Mutational analysis of a nanobody designed against a ribbon-helix-helix protein

The surface covered by the binder was a largely helical face of a ribbon-helix-helix domain-containing protein from Rhodospirillales, on which hydrophobic side chains lay among charged ones. The binder was a nanobody (VHH) of 114 residues. All structures and effects on binding came from computational prediction, and none was measured.

Target sequence: MSSKEKSGLVSRNVTIGAHRTSIRLEPDMWNALRDICRREHVTIHDIATVVSVRKASGSSLPAAMRVFVMAYFRMAATEEGHSLAGHGPGGAYMFSLAEKRSEEQDNADFAPLGGNEKLSARK

Starting nanobody sequence: QVQLVESGGGLVQAEGSLRLSCLVSGDGVRIVIAGWYRQAPGKQREFVARILLSVFKEYADSVRGRFTISKDNSKKTLYLQMGSLQPEDTAVYYCRLLYRGDYWGQGTQVTVSS

The predicted pose of the binder on its target:
Amino acid sequence: MSSKEKSGLVSRNVTIGAHRTSIRLEPDMWNALRDICRREHVTIHDIATVVSVRKASGSSLPAAMRVFVMAYFRMAATEEGHSLAGHGPGGAYMFSLAEKRSEEQDNADFAPLGGNEKLSARK
Amino acid sequence: QVQLVESGGGLVQAEGSLRLSCLVSGDGVRIVIAGWYRQAPGKQREFVARILLSVFKEYADSVRGRFTISKDNSKKTLYLQMGSLQPEDTAVYYCRLLYRGDYWGQGTQVTVSS
Repeated sequence: MSSKEKSGLVSRNVTIGAHRTSIRLEPDMWNALRDICRREHVTIHDIATVVSVRKASGSSLPAAMRVFVMAYFRMAATEEGHSLAGHGPGGAYMFSLAEKRSEEQDNADFAPLGGNEKLSARK
Repeated sequence: QVQLVESGGGLVQAEGSLRLSCLVSGDGVRIVIAGWYRQAPGKQREFVARILLSVFKEYADSVRGRFTISKDNSKKTLYLQMGSLQPEDTAVYYCRLLYRGDYWGQGTQVTVSS
């Protein structure tokens, strides 16, 4: 860790081809990368190589690694998953529809709605 | 030791289809970064398609929309589904794997006749 940053970044070495380099990322980023490695049955060096091959020539490897983590999990996100995690106003939109078995209400979409009683203000 | 063996090439009429296979052998080997290249007579070898992890697929502009790369890790096999084939696609097709080294197959001939 840098002495200038109290908590921030953890440095780890990765190998890309024949080159060894150091990457500084937040602990939660390292945890996410570890999870990806487990799911994909690859090493952190494999991930770094993939990210290095794909990144824009002007972007840094740490920045590209963070974007990769975000993109990886975002591609797996579903409305059901958001609902189970309690995302959105008033909880899970899809589970609001499932719970409508006791009431006739529909809610939708990206835009926050004023109240969850009736639909269709804005999406 | 890692070895790559291509198969599935042959003679096909224009607008036809072929599926190439690349069997990857070697203890512990996994298909992480792998792809297909091709070389027509008298030309330089050129990139066709690659797959990175299970999710990123990249194609040369000349084949985008006509070719599809895929893999099956349980069979240790990389595939190239080629559709809407044209005489310009005639070449030797090579499988490539980056796995702690840079490995190439010996190639399979694809010939597209009009």

Residues were numbered sequentially along each chain, without an antibody numbering scheme. In the starting model, CDR2 residues Leu52, Leu53 and Phe56 together covered target Val42, Ile47, Val50, Arg54 and Phe68, while CDR1 residues Val32 and Ile33 lay against target Val42, Asp46, Thr49 and Val50. Binder Arg30 and Glu58 formed salt bridges with target Asp46 and Arg54, respectively, and binder Ser54 hydrogen-bonded to target Glu40. Each mutant was built on and compared with the baseline, meaning the best design up to that point.

(1) Gly101Arg, in CDR3, was predicted to be harmless, and the starting design remained the baseline. Neither residue kept a stable contact with the target, so the added bulk and positive charge apparently had nothing to act on.

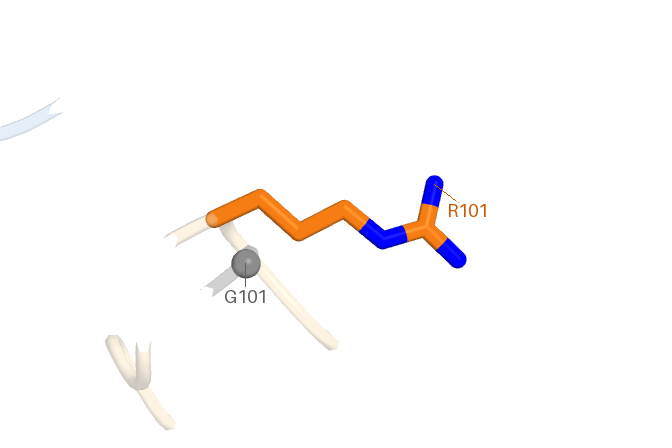
Close-up of Gly101Arg, with the old side chain gray and the new one orange; target residues, otherwise blue, are too distant to be drawn. Here and below, any dashes link polar atoms that lie close in one sampled model; the text counts only contacts that most of the models share.

(2) Val32Tyr, in CDR1, was predicted to be harmful and was not retained. Valine had rested against target Val42 and Asp46, whereas the mutant could not be placed reliably on the target. The aromatic ring may have been too large for the space that valine occupied.

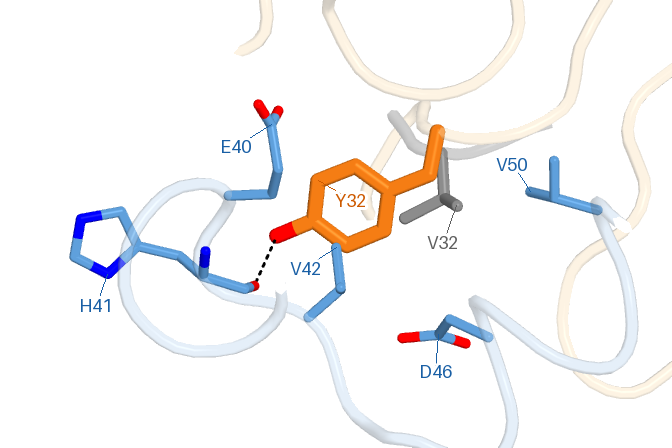
Val32Tyr with target Glu40, His41, Val42, Asp46 and Val50.

(3) The CDR2 mutation Arg50Val was predicted to be damaging and was dropped. Arginine had only grazed target Val53, yet its replacement left the binding geometry uncertain. So faint a contact did not explain the result.

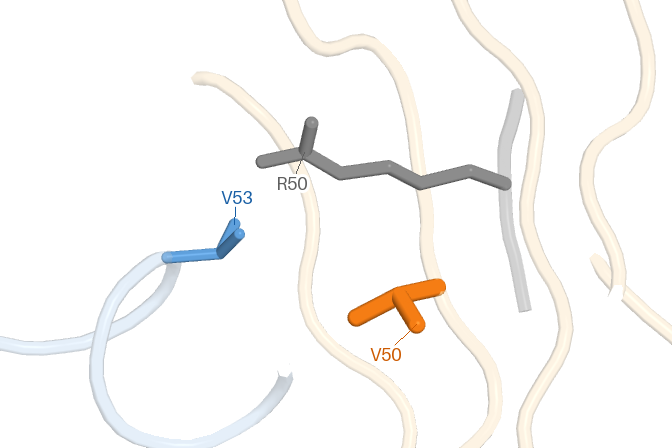
Arg50Val beside target Val53.

(4) Ile33Ala, in CDR1, was predicted to be tolerated, leaving the baseline unchanged. Isoleucine had packed against target Thr49 and Val50, which alanine scarcely reached. New packing elsewhere, of binder Arg50 against target Val53 and binder Leu98 against target Thr49, may have offset the lost hydrophobic surface.

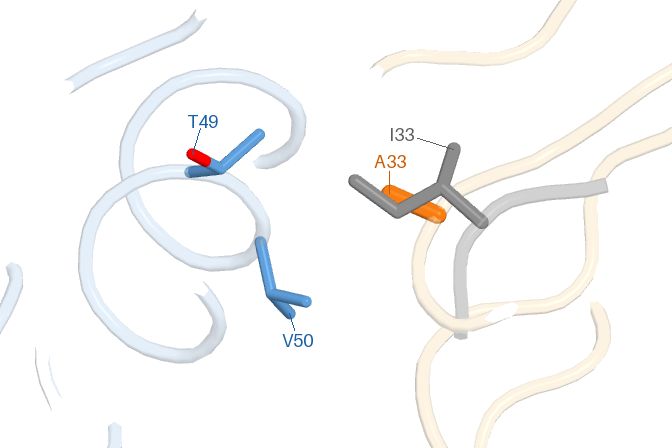
Ile33Ala with target Thr49 and Val50.

(5) For Ser54Met, in CDR2, the predicted effect was harmful, and serine was kept. Its hydroxyl had hydrogen-bonded to target Glu40, and no dependable arrangement of the complex emerged with methionine. A longer, nonpolar side chain that cannot donate this bond was probably a poor neighbor for the carboxylate.

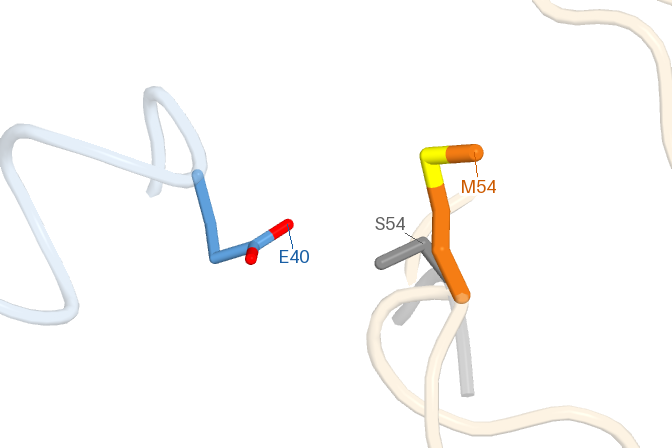
Ser54Met beside target Glu40.

(6) Leu52Ala, in CDR2, was predicted to be helpful, and this mutant became the baseline. Leucine had lain against target Val50 and Arg54, while alanine only brushed Val50. The nanobody shifted: its Ile33 lost packing with target Thr49, but its Tyr99 now packed against target Asp46 and hydrogen-bonded to it. Removing the leucine may have let the binder settle in a way that brought CDR3 into use.

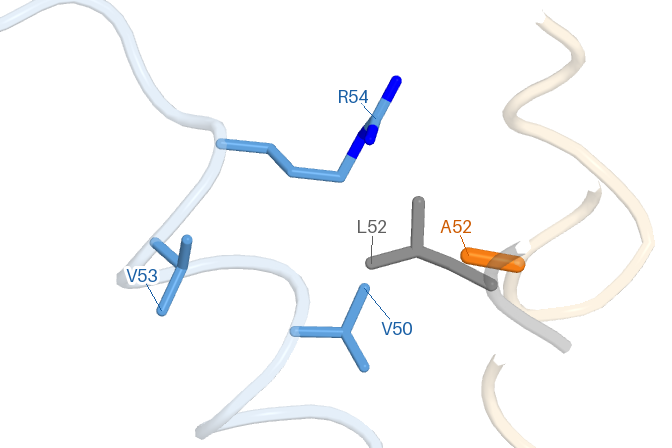
Leu52Ala with target Val50, Val53 and Arg54.

(7) Lys57Ile + Tyr99Ser, in CDR2 and CDR3, was predicted to be severely damaging and was discarded. Binder Lys57 had made no persistent contact, whereas Tyr99 had hydrogen-bonded to target Asp46 and packed against Asp46 and Thr49. The double mutant had no well-defined position on the target. Loss of the tyrosine's ring and reach was a plausible cause, although the two mutations were not separated.

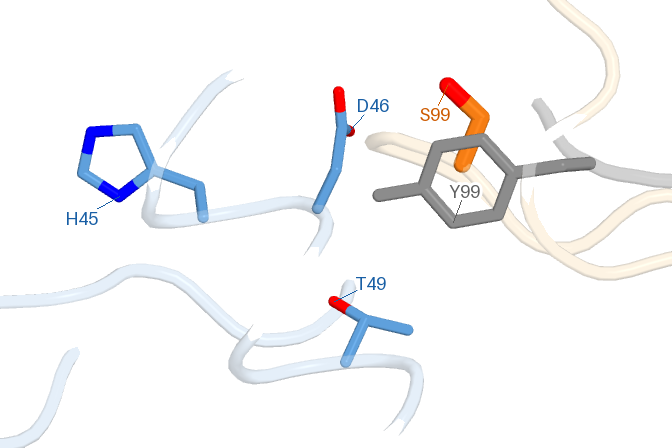
Tyr99Ser with target His45, Asp46 and Thr49.

(8) Ile31Val + Arg100Pro, in CDR1 and CDR3, was predicted to be highly advantageous, and both mutations joined Leu52Ala in the baseline. Either residue at position 31 only skimmed target Val42. Arg100 had lightly touched target Gly17 and Asp46, and proline made no lasting contact. Binder Val32 regained packing against target Val42, but the contacts hardly accounted for so large an effect. Proline might have stiffened CDR3, though neither mutation could be credited alone.

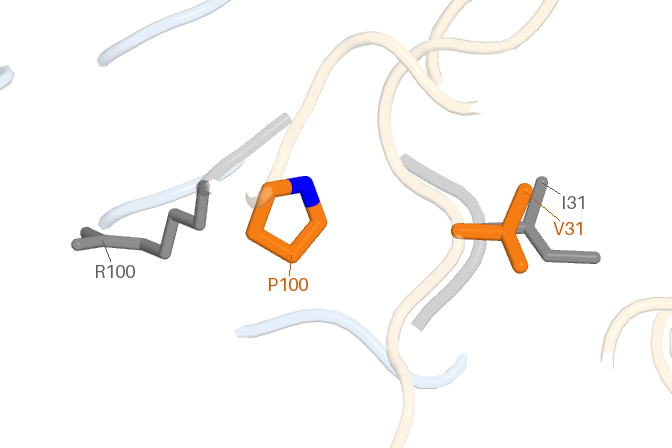
Ile31Val + Arg100Pro, with the earlier binder laid onto the new pose and no target residue near enough to draw.

(9) Leu53Thr, in CDR2, was predicted to be very harmful and was not adopted. Leucine had spanned target Val42, Ile47, Val50 and Phe68, of which threonine kept only Val50 and Phe68. Binder framework residue Asn73 also lost its hydrogen bond to the backbone of target Arg39. The shorter, more polar side chain probably left this hydrophobic patch underfilled.

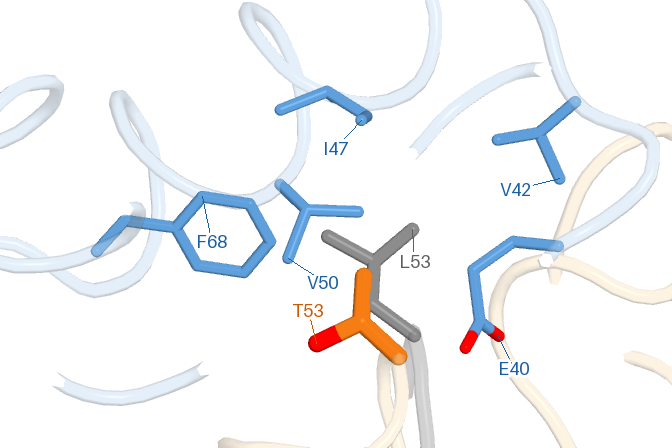
Leu53Thr with target Glu40, Val42, Ile47, Val50 and Phe68.

(10) With Phe56Ser, in CDR2, the predicted effect was strongly damaging, so phenylalanine stayed. Its ring had covered target Val50, Arg54 and Phe68, whereas serine offered a hydrogen bond to Arg54. Binder Val55 also lost its packing with target Phe68, while binder Asn73 came against target His41. The new contacts seemed a poor exchange for a broad aromatic surface.

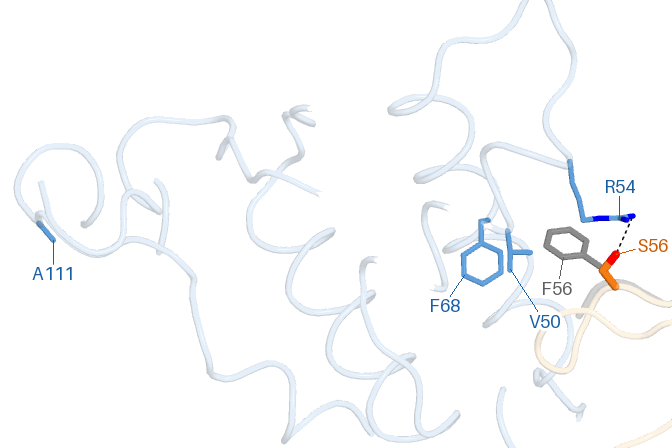
Phe56Ser with target Val50, Arg54, Phe68 and Ala111.

(11) Ala52Glu, in CDR2, was predicted to be neutral, and alanine remained in the baseline. A marginal contact with target Val50 gave way to a salt bridge with target Arg54. The binder moved, packing its Arg30 against target Val42 and hydrogen-bonding its Lys76 to target His41. Position 52 could thus accept a longer, charged side chain, but the cost of taking glutamate out of water may have canceled the gain.

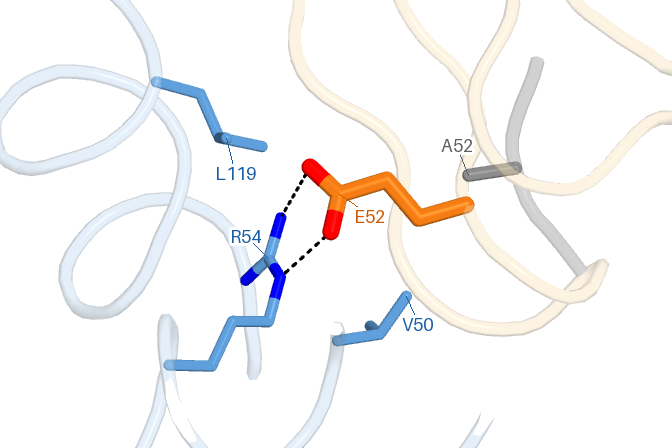
Ala52Glu with target Val50, Arg54 and Leu119.

(12) The CDR3 mutation Leu98Glu was predicted to be advantageous and was carried into the baseline. Leucine had had no consistent partner, whereas Glu98 made a backbone hydrogen bond with target Asn116. As the nanobody repositioned, its Ile33 gained packing against target Leu113 and Leu119, and its Arg50 against target Leu113. The benefit may have come from this wider engagement of the target's C-terminal region, since the contacts showed no salt bridge for the new charge.

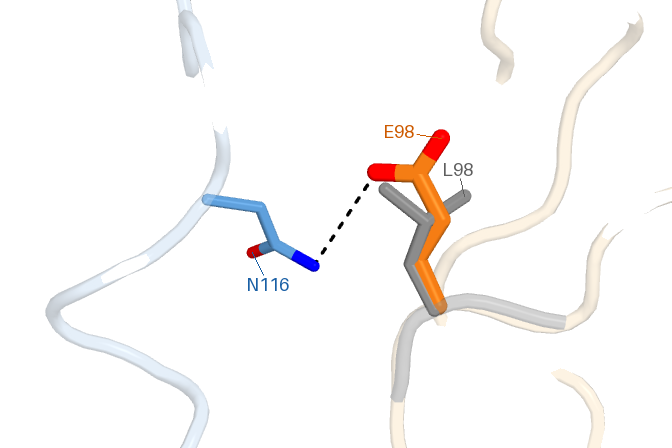
Leu98Glu beside target Asn116, with the earlier binder laid onto the new pose.

(13) Leu53Arg, in CDR2, was predicted to be highly damaging and was rejected. Leucine had sat against target Ile47, Val50 and Phe68, and with arginine the complex could not be modelled with confidence. Burying a long, charged side chain there was probably costly. Together with Leu53Thr, this suggested a need for a nonpolar residue.

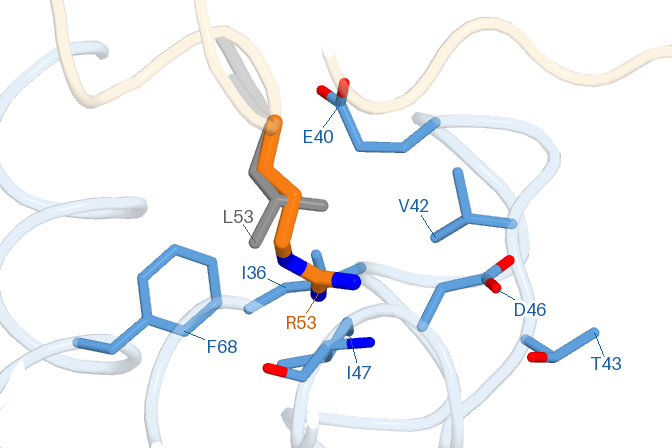
Leu53Arg laid onto the earlier design's pose, with target residues including Glu40, Val42, Asp46, Ile47 and Phe68.

(14) Val55Ser, in CDR2, was predicted to be harmful, and the baseline stood. Valine had packed against target Phe68, Tyr72 and Met75, with which serine made only glancing contact. The binder shifted, bringing its Arg30 onto target Thr43 but drawing its Ile33 off target Leu113 and Leu119 and its Arg50 off Leu113. A small polar side chain was presumably ill suited to this aromatic and methionine surface.

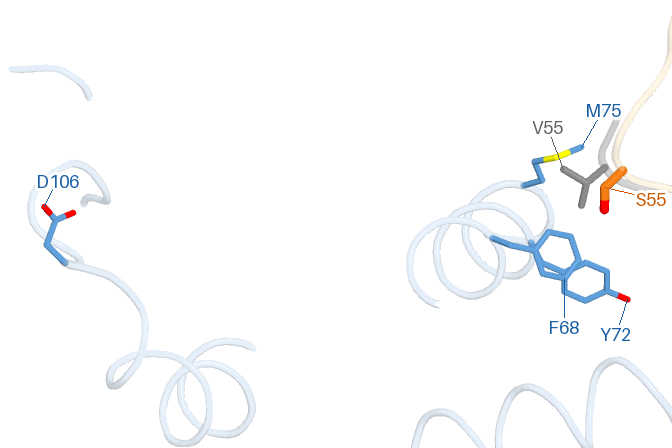
Val55Ser with target Phe68, Tyr72, Met75 and Asp106.

(15) Gly101Glu, in CDR3, was predicted to be tolerated without benefit and was not carried forward. Neither residue engaged the target steadily, so this position had accepted both charges. A shift of the binder removed the packing of its Ile33, Arg50 and Glu58 against target Leu119, Leu113 and Pro112, respectively, which suggested that those particular contacts were dispensable.

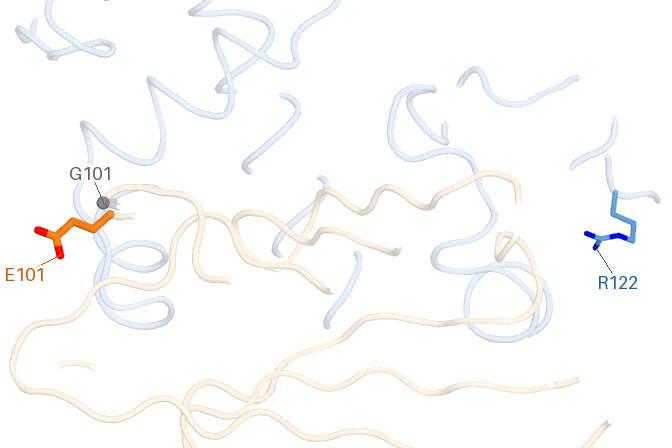
Gly101Glu beside target Arg122.

(16) For Tyr99Gln, in CDR3, a damaging effect was predicted, and tyrosine was retained. It had hydrogen-bonded to target Asp46 and packed against Asp46 and Leu119, whereas glutamine hardly reached Asp46. The nanobody moved, its Ile33 leaving target Leu113 and Leu119 and its Arg50 leaving Leu113. Glutamine can also donate hydrogen bonds, so the rigid ring probably mattered, both for packing and for positioning the hydroxyl.

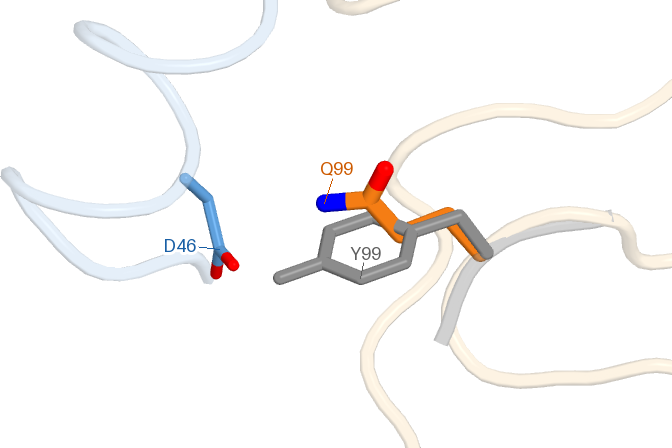
Tyr99Gln beside target Asp46, with the earlier binder laid onto the new pose.

(17) Ala52Phe + Leu53Met, both in CDR2, was predicted to be harmful and was set aside. Alanine had just grazed target Val50 and Leu113, whereas phenylalanine packed against Val50 and Arg54. Methionine kept leucine's contacts with target Val50 and Phe68 but traded Ile47 for Val42. In the shifted complex, binder Arg30 met target Thr43 and binder Ser54 gained a backbone hydrogen bond with target Glu40, while binder Ile33 and Arg50 lost their packing on the target's C-terminal region. Hydrophobic bulk at position 52 may have been unfavorable, as with the original leucine, but neither mutation was tested alone.

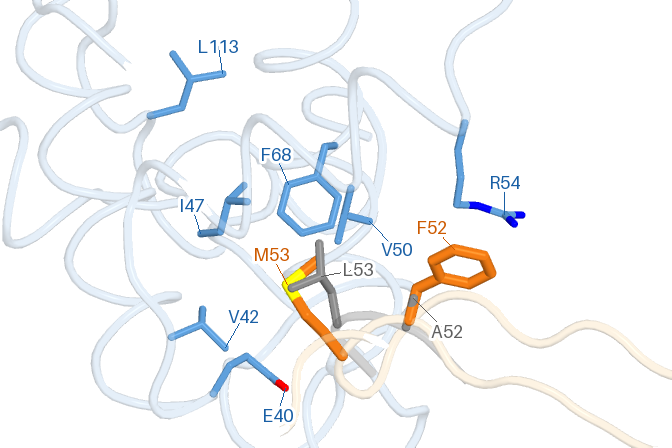
Ala52Phe + Leu53Met with target residues including Val42, Ile47, Val50, Arg54, Phe68 and Leu113.

The best design overall was mutant 12, which carried Ile31Val + Leu52Ala + Leu98Glu + Arg100Pro. This combination was predicted to be highly advantageous relative to the starting nanobody, and its interface was modelled with confidence.

Final nanobody sequence: QVQLVESGGGLVQAEGSLRLSCLVSGDGVRVVIAGWYRQAPGKQREFVARIALSVFKEYADSVRGRFTISKDNSKKTLYLQMGSLQPEDTAVYYCRLEYPGDYWGQGTQVTVSS

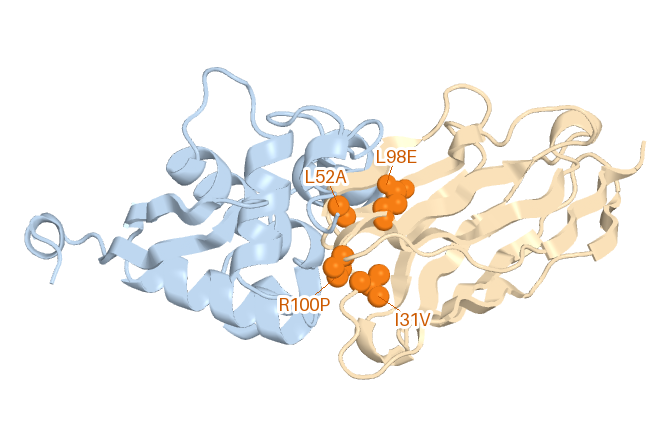
The whole final complex, with the target pale blue, the binder pale orange and the side chains that differ from the start as orange spheres.

Taken together, the predictions favored a hydrophobic CDR2 on the target's helices: leucine at binder position 53 against target Ile47, Val50 and Phe68, valine at 55 against target Phe68, Tyr72 and Met75, and an aromatic ring at 56 over target Val50, Arg54 and Phe68. Around this core they favored a compact side chain at binder position 32, arginine at 50, and hydroxyl partners for the target's acids, with Ser54 meeting Glu40 and Tyr99 meeting Asp46. Binder Arg30, Glu58 and Lys71 formed modelled salt bridges with target Asp46, Arg54 and Glu40, respectively, but were never varied.

The predictions also preferred alanine or glutamate to leucine at binder position 52, and favored glutamate at 98 and Val31 with Pro100 as a pair, whereas positions 33 and 101 tolerated the mutations tried. They argued against valine at 50, tyrosine at 32, methionine at 54, serine at 55 and removal of the ring at 99, and most strongly, among single mutations, against polar or charged replacements for Leu53 and a small polar one for Phe56.